# Fitting a nanobody to a bacterial S4 domain protein

The target was an RNA-binding S4 domain-containing protein from the Acetobacteraceae, and the sequence used may represent just one domain of it. The binding site took in a short helix, the strand that follows it and several nearby loops, a surface where arginines mix with acidic and nonpolar side chains.

Target sequence: MSRRGARDVVGPREEAPQAQRLDLWLWHARFARSRNDCAEFIAAGQVRINRQRTVKAHAQVHLDDVLTLPSPDRRSVMVIRVAGFARRREGASAARMLYDVIPEIDEKHHT

Starting nanobody: DVQLVESGGGLVQAGGSLRLSCAASGFTFSRYLDYWGRQAPGKGREWVSGIDSRDGSTAYASSVKGRFTISRDNAKNTLYLQMNNLKPEDTALYYCARVRLDGDDGLYGALEHWGQGTQVTVSS

Here is the predicted structure of the unmutated complex.
Amino acid sequence: MSRRGARDVVGPREEAPQAQRLDLWLWHARFARSRNDCAEFIAAGQVRINRQRTVKAHAQVHLDDVLTLPSPDRRSVMVIRVAGFARRREGASAARMLYDVIPEIDEKHHT
Amino acid sequence: DVQLVESGGGLVQAGGSLRLSCAASGFTFSRYLDYWGRQAPGKGREWVSGIDSRDGSTAYASSVKGRFTISRDNAKNTLYLQMNNLKPEDTALYYCARVRLDGDDGLYGALEHWGQGTQVTVSS
């Protein structure tokens, strides 16, 4: 019998951060159809948190973290900033509120 | 040529109301999410509210829920944001955006189109 959580998590006197598992956050934000797909996506090394590649589905994301993800069609990357957290997977409107897309800045005037 | 044009901003006293409009033109896709965002001076962009084109479902940032109402007029292809009980912290450049939705309502890989914004300033 494996007893998980014998770890004493006596919280320090820090603010309680708004944080969520990476796989859960990606699923709430609708970056994949299922939580398993999110975990496979992460395990394949396709996600960066603040420029650091992660393969752990349980990695924590926090407000204002910057994620780099490939697009589903593999033609480009998305760079997004975490803007919120949901407690369940809701519709597209709610999912879109969870992040901002960091736009590509095109300073060329006529291209 | 796709275009989003915001209007309705201005100076208002705290407790007041404004209605923002976002006129959309040139879009050919029928499945999309419309949303309002805002950016205050010296701060990052904040998602405010969105509405799904398919079922009309809405979502609001907690900071505006109960005070702001998003809506659409499909005949005019116009998005609205009714802002009531405005506070100084609502002062920002407000912009609208339209996001194409894929066949299973996913957001990943979707091209976003942005308006230029309309300034809202709430004096105390």

All structures and binding outcomes described here were predicted by computation, not measured. Residues are numbered sequentially along each chain, without an antibody numbering scheme. Each trial mutated the baseline, meaning the best design up to that point, and was judged against it.

In the starting model, all three binding loops (CDR1, CDR2 and CDR3) reached the target, as did the nanobody's framework residues R45 and W47.

## CDR3 beside the target's loop and helix

Trial 1 made the CDR3 mutation G109W, and computed binding went down. The glycine had only grazed target P72, and with tryptophan the nanobody could not be placed reliably. Replacing the smallest side chain with the largest may have crowded the loop or restricted its backbone, but there were no dependable new contacts to confirm this.

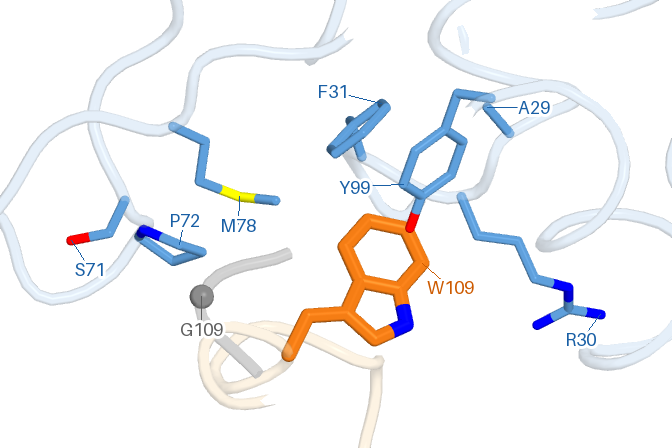
G109W laid onto the baseline pose, with the old side chain in gray, the new one in orange and target residues, including F31, P72 and M78, in blue. Only one of the repeated predictions is pictured each time, with dashes for its possible hydrogen bonds; the text follows the consensus of the predictions, so the two can differ.

In trial 2, E112R was disfavored by the calculation. This CDR3 glutamate had formed a salt bridge with target R96, and the variant had no convincing pose. Reversing the charge probably turned an attraction into a repulsion between arginines.

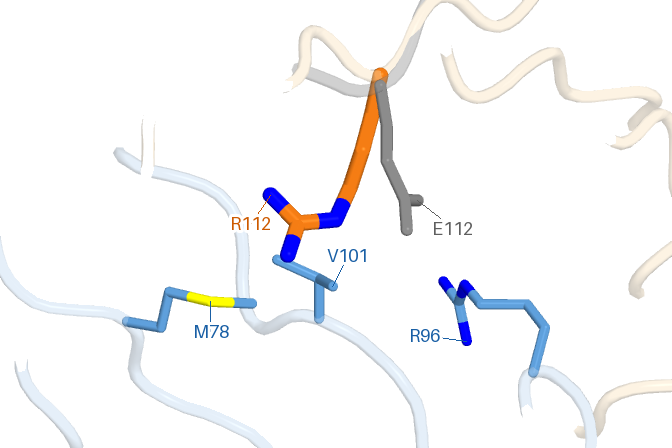
E112R laid onto the baseline pose, with target M78, R96 and V101.

## CDR2 and target S93

Trial 3 introduced D52R in CDR2, and the modelled interaction got weaker. The aspartate had shared a backbone hydrogen bond with S93 in the target's helix, whereas the arginine variant found no trustworthy placement. A long, positive side chain may have been a poor match for such a close approach.

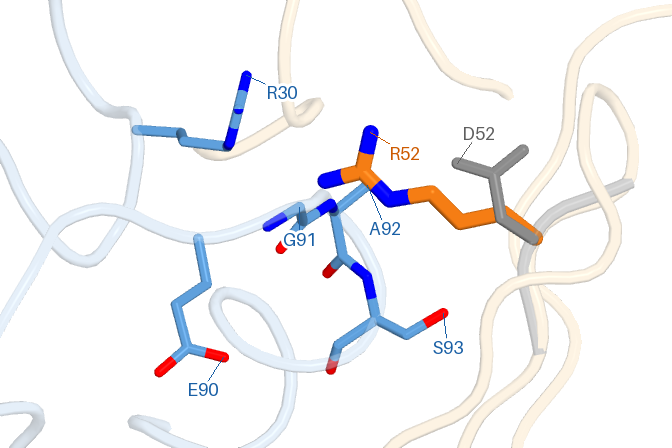
D52R overlaid on the baseline pose, near target R30, E90, A92 and S93.

D52S, in trial 4, was predicted to be harmful too. Serine is small and can form hydrogen bonds, yet there was no reliable pose in which to look for the link to target S93. Bulk alone therefore could not explain both results, and the aspartate's particular shape or charge probably mattered.

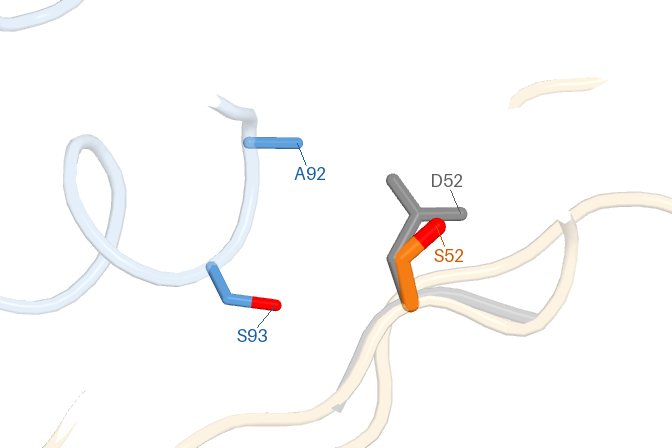
D52S overlaid on the baseline pose, beside target A92 and S93.

## CDR1 and target R96

Trial 5 tested Y35Q in CDR1, and computed binding fell. The tyrosine had made a hydrogen bond to target R96. Glutamine could in principle do the same, but the variant's position on the target was uncertain, suggesting that a polar group was not enough here.

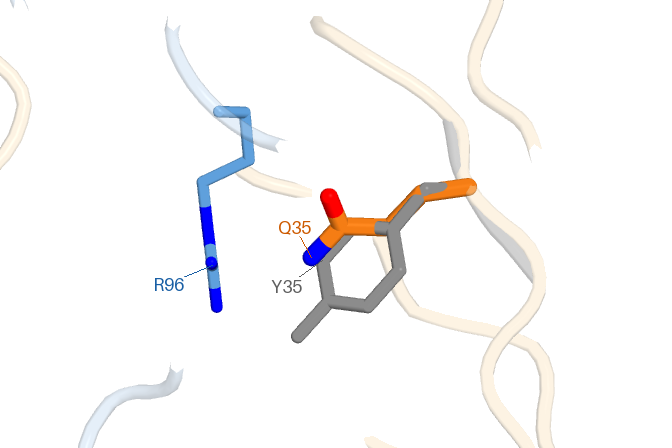
Y35Q placed on the baseline pose, next to target R96.

The calculation also disfavored L33D in trial 6. This CDR1 leucine had rested against A92, S93 and R96 on the target's helix, and no credible pose emerged with aspartate. An acid near an arginine might look attractive, but it likely gave up nonpolar packing and put a charge where shedding water was costly.

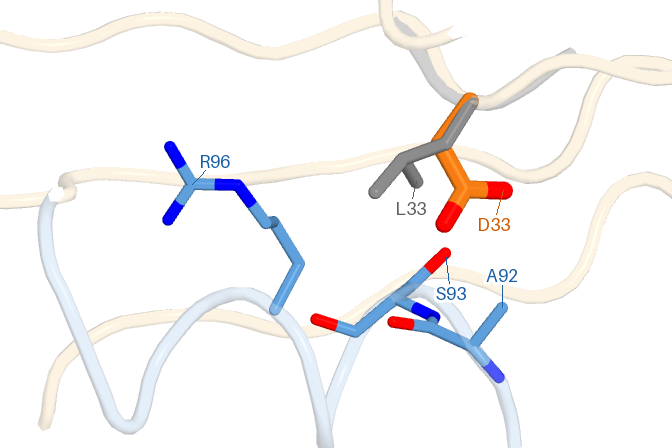
L33D placed on the baseline pose, with target A92, S93 and R96.

Trial 7 made Y35L, and computed binding went up sharply. The tyrosine's hydrogen bond to target R96 gave way to a glancing contact from leucine, and the nanobody shifted. In CDR3, D105 gained a salt bridge with target R33, while L101 came away from target A92 and L107 from target A95.

Because the leucine itself touched so little, the benefit may have come from letting the whole interface settle differently. Glutamine had also removed the ring without helping, which pointed to leucine's branched, nonpolar character as well as its size. Y35L was carried forward in the new baseline.

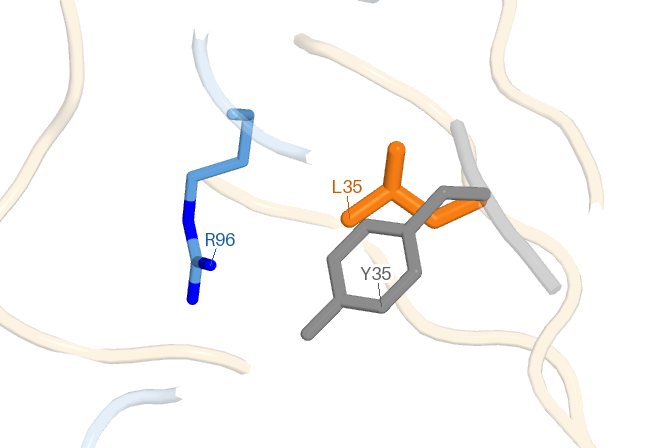
Y35L beside target R96.

## The 108 and 109 positions of CDR3

With Y108M in trial 8, the modelled interaction got stronger. In the baseline, the tyrosine had leaned on target P72, while the methionine lay against target R96. Other nanobody residues gained packing too: L35 against target R96, L107 against target D73 and A110 against target M78.

Arginine has a hydrocarbon stem beneath its charged tip, and a flexible methionine can fit along it. That fit may have drawn the neighboring residues closer. Y108M joined Y35L in the baseline.

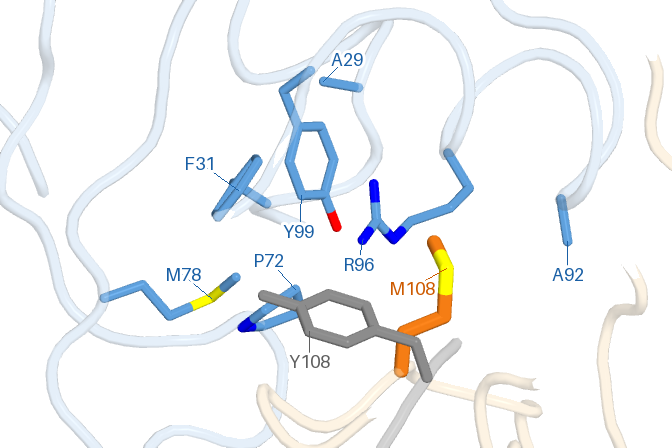
Y108M among target residues including P72, M78, R96 and Y99.

Next door, G109R in trial 9 was strongly disfavored by the calculation. The glycine had been just in reach of target D73, and the arginine, in a shifted pose, only brushed target R96, Y99 and V101. Nanobody L35 lost its packing against target R96, and framework R45 lost a hydrogen bond to the backbone of target V101.

A close approach between like charges, nanobody D102 and target D73, also disappeared, but evidently did not compensate. Together with the tryptophan result, this suggested that position 109 had little tolerance for large side chains.

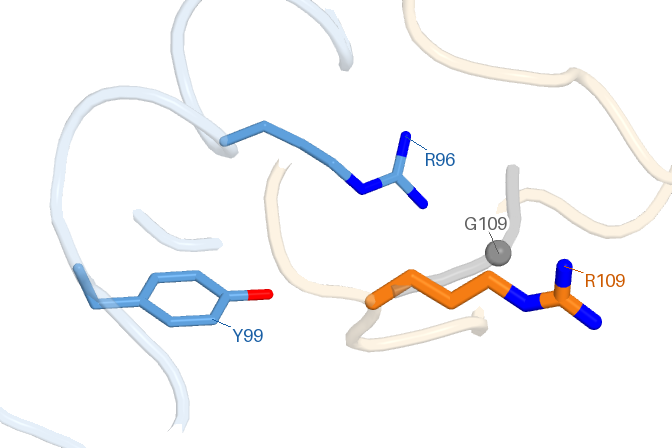
G109R with target R96 and Y99, the baseline nanobody laid onto the new pose.

## CDR1 and CDR2 along the helix

Trial 10 tried L33Q, and computed binding dropped steeply. Where leucine had covered target A92, S93 and R96, glutamine touched only S93, forming a hydrogen bond with it, and the nanobody adopted a different pose. As with aspartate, a polar group seemed a poor exchange for nonpolar contact spread along the helix.

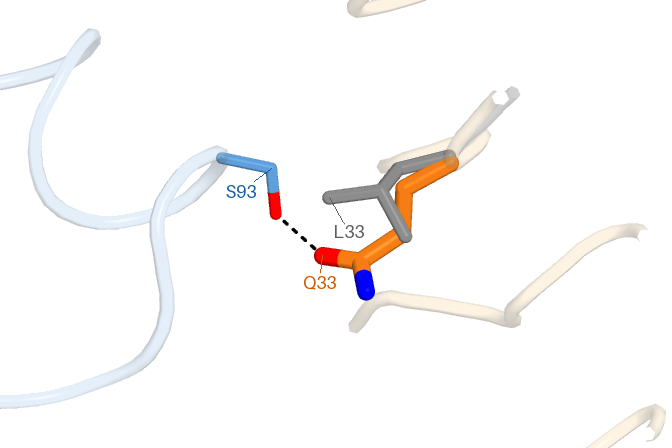
L33Q with target S93, the baseline nanobody superimposed on the new pose.

The CDR2 mutation I51V, in trial 11, was predicted to be harmless, with no clear gain. Both side chains only skimmed target S93, which probably explained why trimming a carbon mattered so little. Nanobody L107 lost its contact with target D73 at no evident cost. The baseline kept isoleucine.

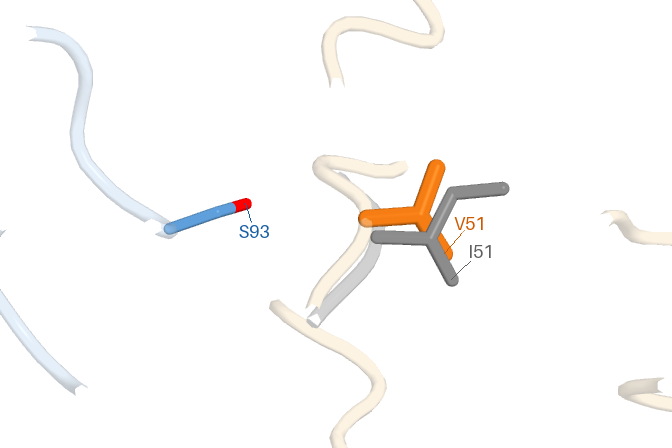
I51V near target S93.

## CDR3 around target R96

In trial 12, A110R made the modelled interaction much weaker. The alanine had sat against target M78, but the arginine made only light contact with target R96 and V101 as the pose shifted. Nanobody G109 gained a backbone hydrogen bond to target R96, and nanobody D102 moved away from target D73.

As with G109R, however, the nanobody lost both the L35 packing against target R96 and the R45 hydrogen bond to target V101. A long, positive side chain in this stretch appeared to unseat contacts well beyond its own.

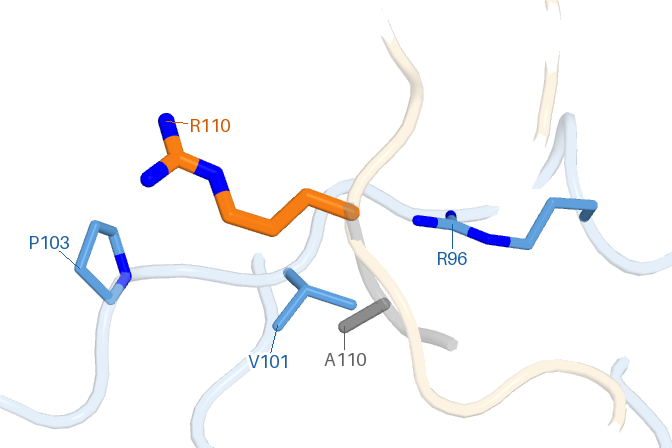
A110R with target R96, V101 and P103, the baseline nanobody laid onto the new pose.

Trial 13 put V99D into CDR3, and it was predicted to be very harmful. The valine had scarcely reached target R96, whereas the aspartate formed a salt bridge with it. The pose shifted, and nanobody L107 moved from target D73 to target R30.

The contacts alone did not explain so large a loss. One possibility is that, with nanobody E112 already paired to that arginine, another acid gained too little to repay the cost of burying its charge.

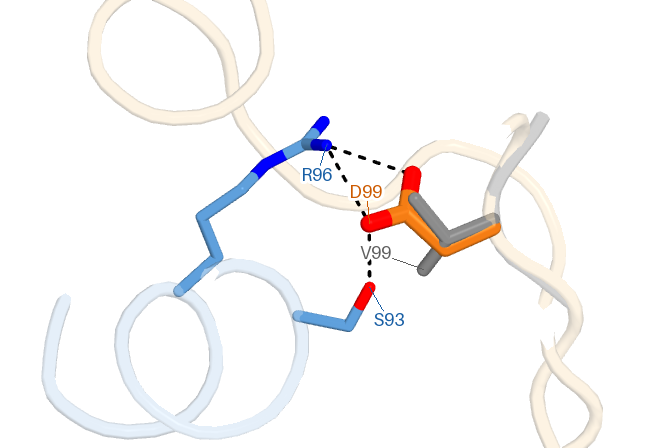
V99D with target S93 and R96, the baseline nanobody superimposed on the new pose.

## The helix face and the target's D73 loop

L33Y, in trial 14, sent computed binding far down. Leucine's fit against target A92, S93 and R96 was replaced by a complex that could not be modelled with confidence. Tyrosine offers plenty of packing surface, so its rigid ring may have been too large, or its hydroxyl unwelcome. Alongside aspartate and glutamine, it suggested that position 33 was sensitive to both shape and polarity.

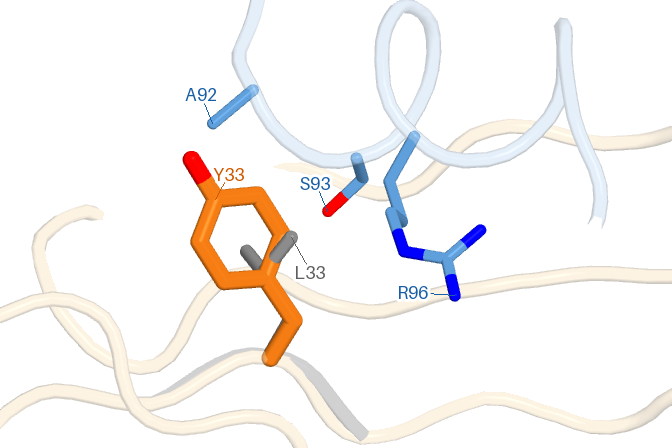
L33Y laid onto the baseline pose, with target A92, S93 and R96.

Trial 15 made D102E in CDR3, and computed binding stayed about level. The aspartate had been close to the like charge of target D73, while the glutamate made no consistent contact with the target. Nanobody L107 also parted from target D73. Either these changes offset each other or neither mattered much, and the mutation was not kept.

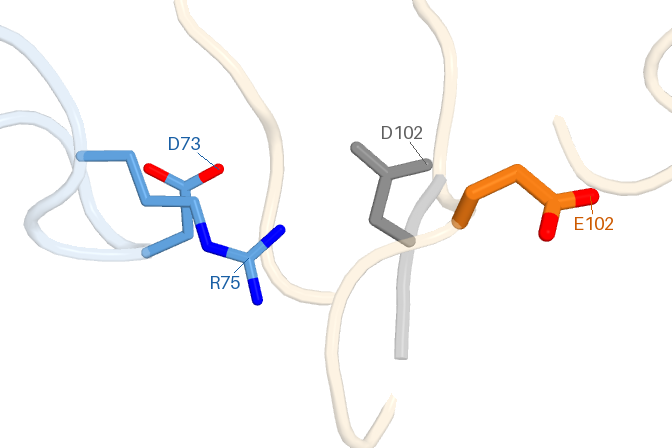
D102E with target D73 and R75.

In trial 16, the calculation strongly disfavored A59S. This CDR2 alanine had nestled against target S93 and A94, but the serine had no lasting contact and the nanobody took up a different pose. Even one added hydroxyl may be disruptive where a methyl group fits closely and no hydrogen bond partner is well placed.

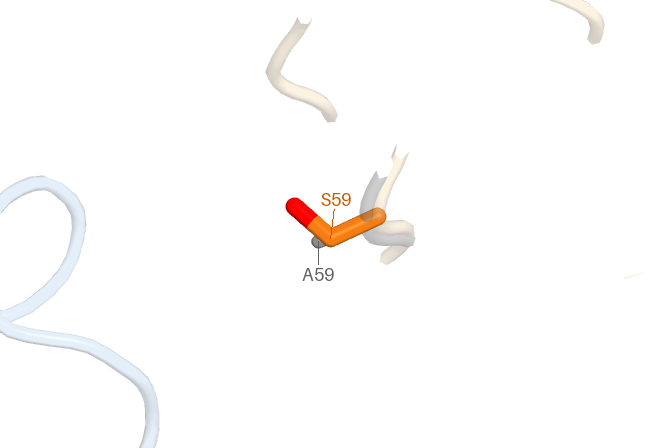
A59S with the baseline nanobody laid onto the new pose and no target residue close enough to be drawn.

## The whole interface

The best design carried Y35L+Y108M. Its computed binding was far better than that of the starting nanobody, although the interface was predicted with only moderate confidence.

Final nanobody: DVQLVESGGGLVQAGGSLRLSCAASGFTFSRYLDLWGRQAPGKGREWVSGIDSRDGSTAYASSVKGRFTISRDNAKNTLYLQMNNLKPEDTALYYCARVRLDGDDGLMGALEHWGQGTQVTVSS

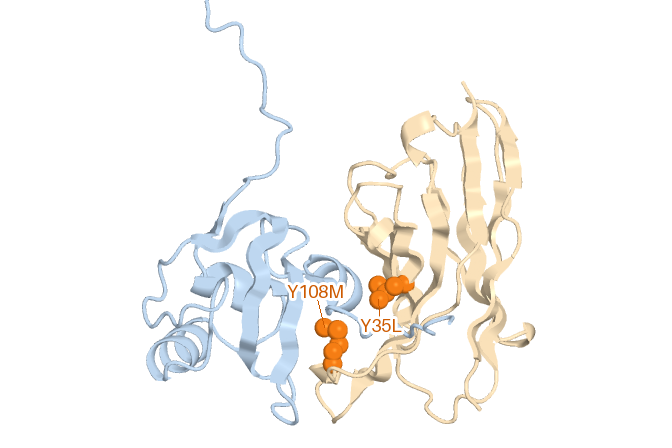
The final complex, with the target in pale blue, the nanobody in pale orange and the side chains of Y35L+Y108M as orange spheres.

The predictions favored a binder built around target R96, with medium-sized nonpolar side chains against it (nanobody L33, L35 and M108) and an acid, E112, to meet its charge. Near target S93 and A94, they favored keeping the hydrogen-bonding D52 and the small A59 of CDR2. In CDR3, they preferred the compact G109 and A110 to the large replacements tried, with the alanine resting on target M78.

Other modelled contacts surrounded this core, though no mutation tested them directly. Nanobody D105 paired with target R33. Framework R45 paired with target D100 and reached the backbone of target V101, while framework W47 lay against target M97 and made a hydrogen bond to the backbone of target Y99. Nanobody positions 51 and 102 tolerated conservative swaps without benefit.

On the nanobody, the calculation disfavored arginine at 52, 109, 110 and 112, aromatic bulk at 33 and 109, and the polar replacements tried at 33, 35, 59 and 99. A new hydrogen bond or salt bridge was no guarantee of better predicted binding. What the predictions favored most consistently was close nonpolar packing along the target's helix, with the charge of target R96 still paired.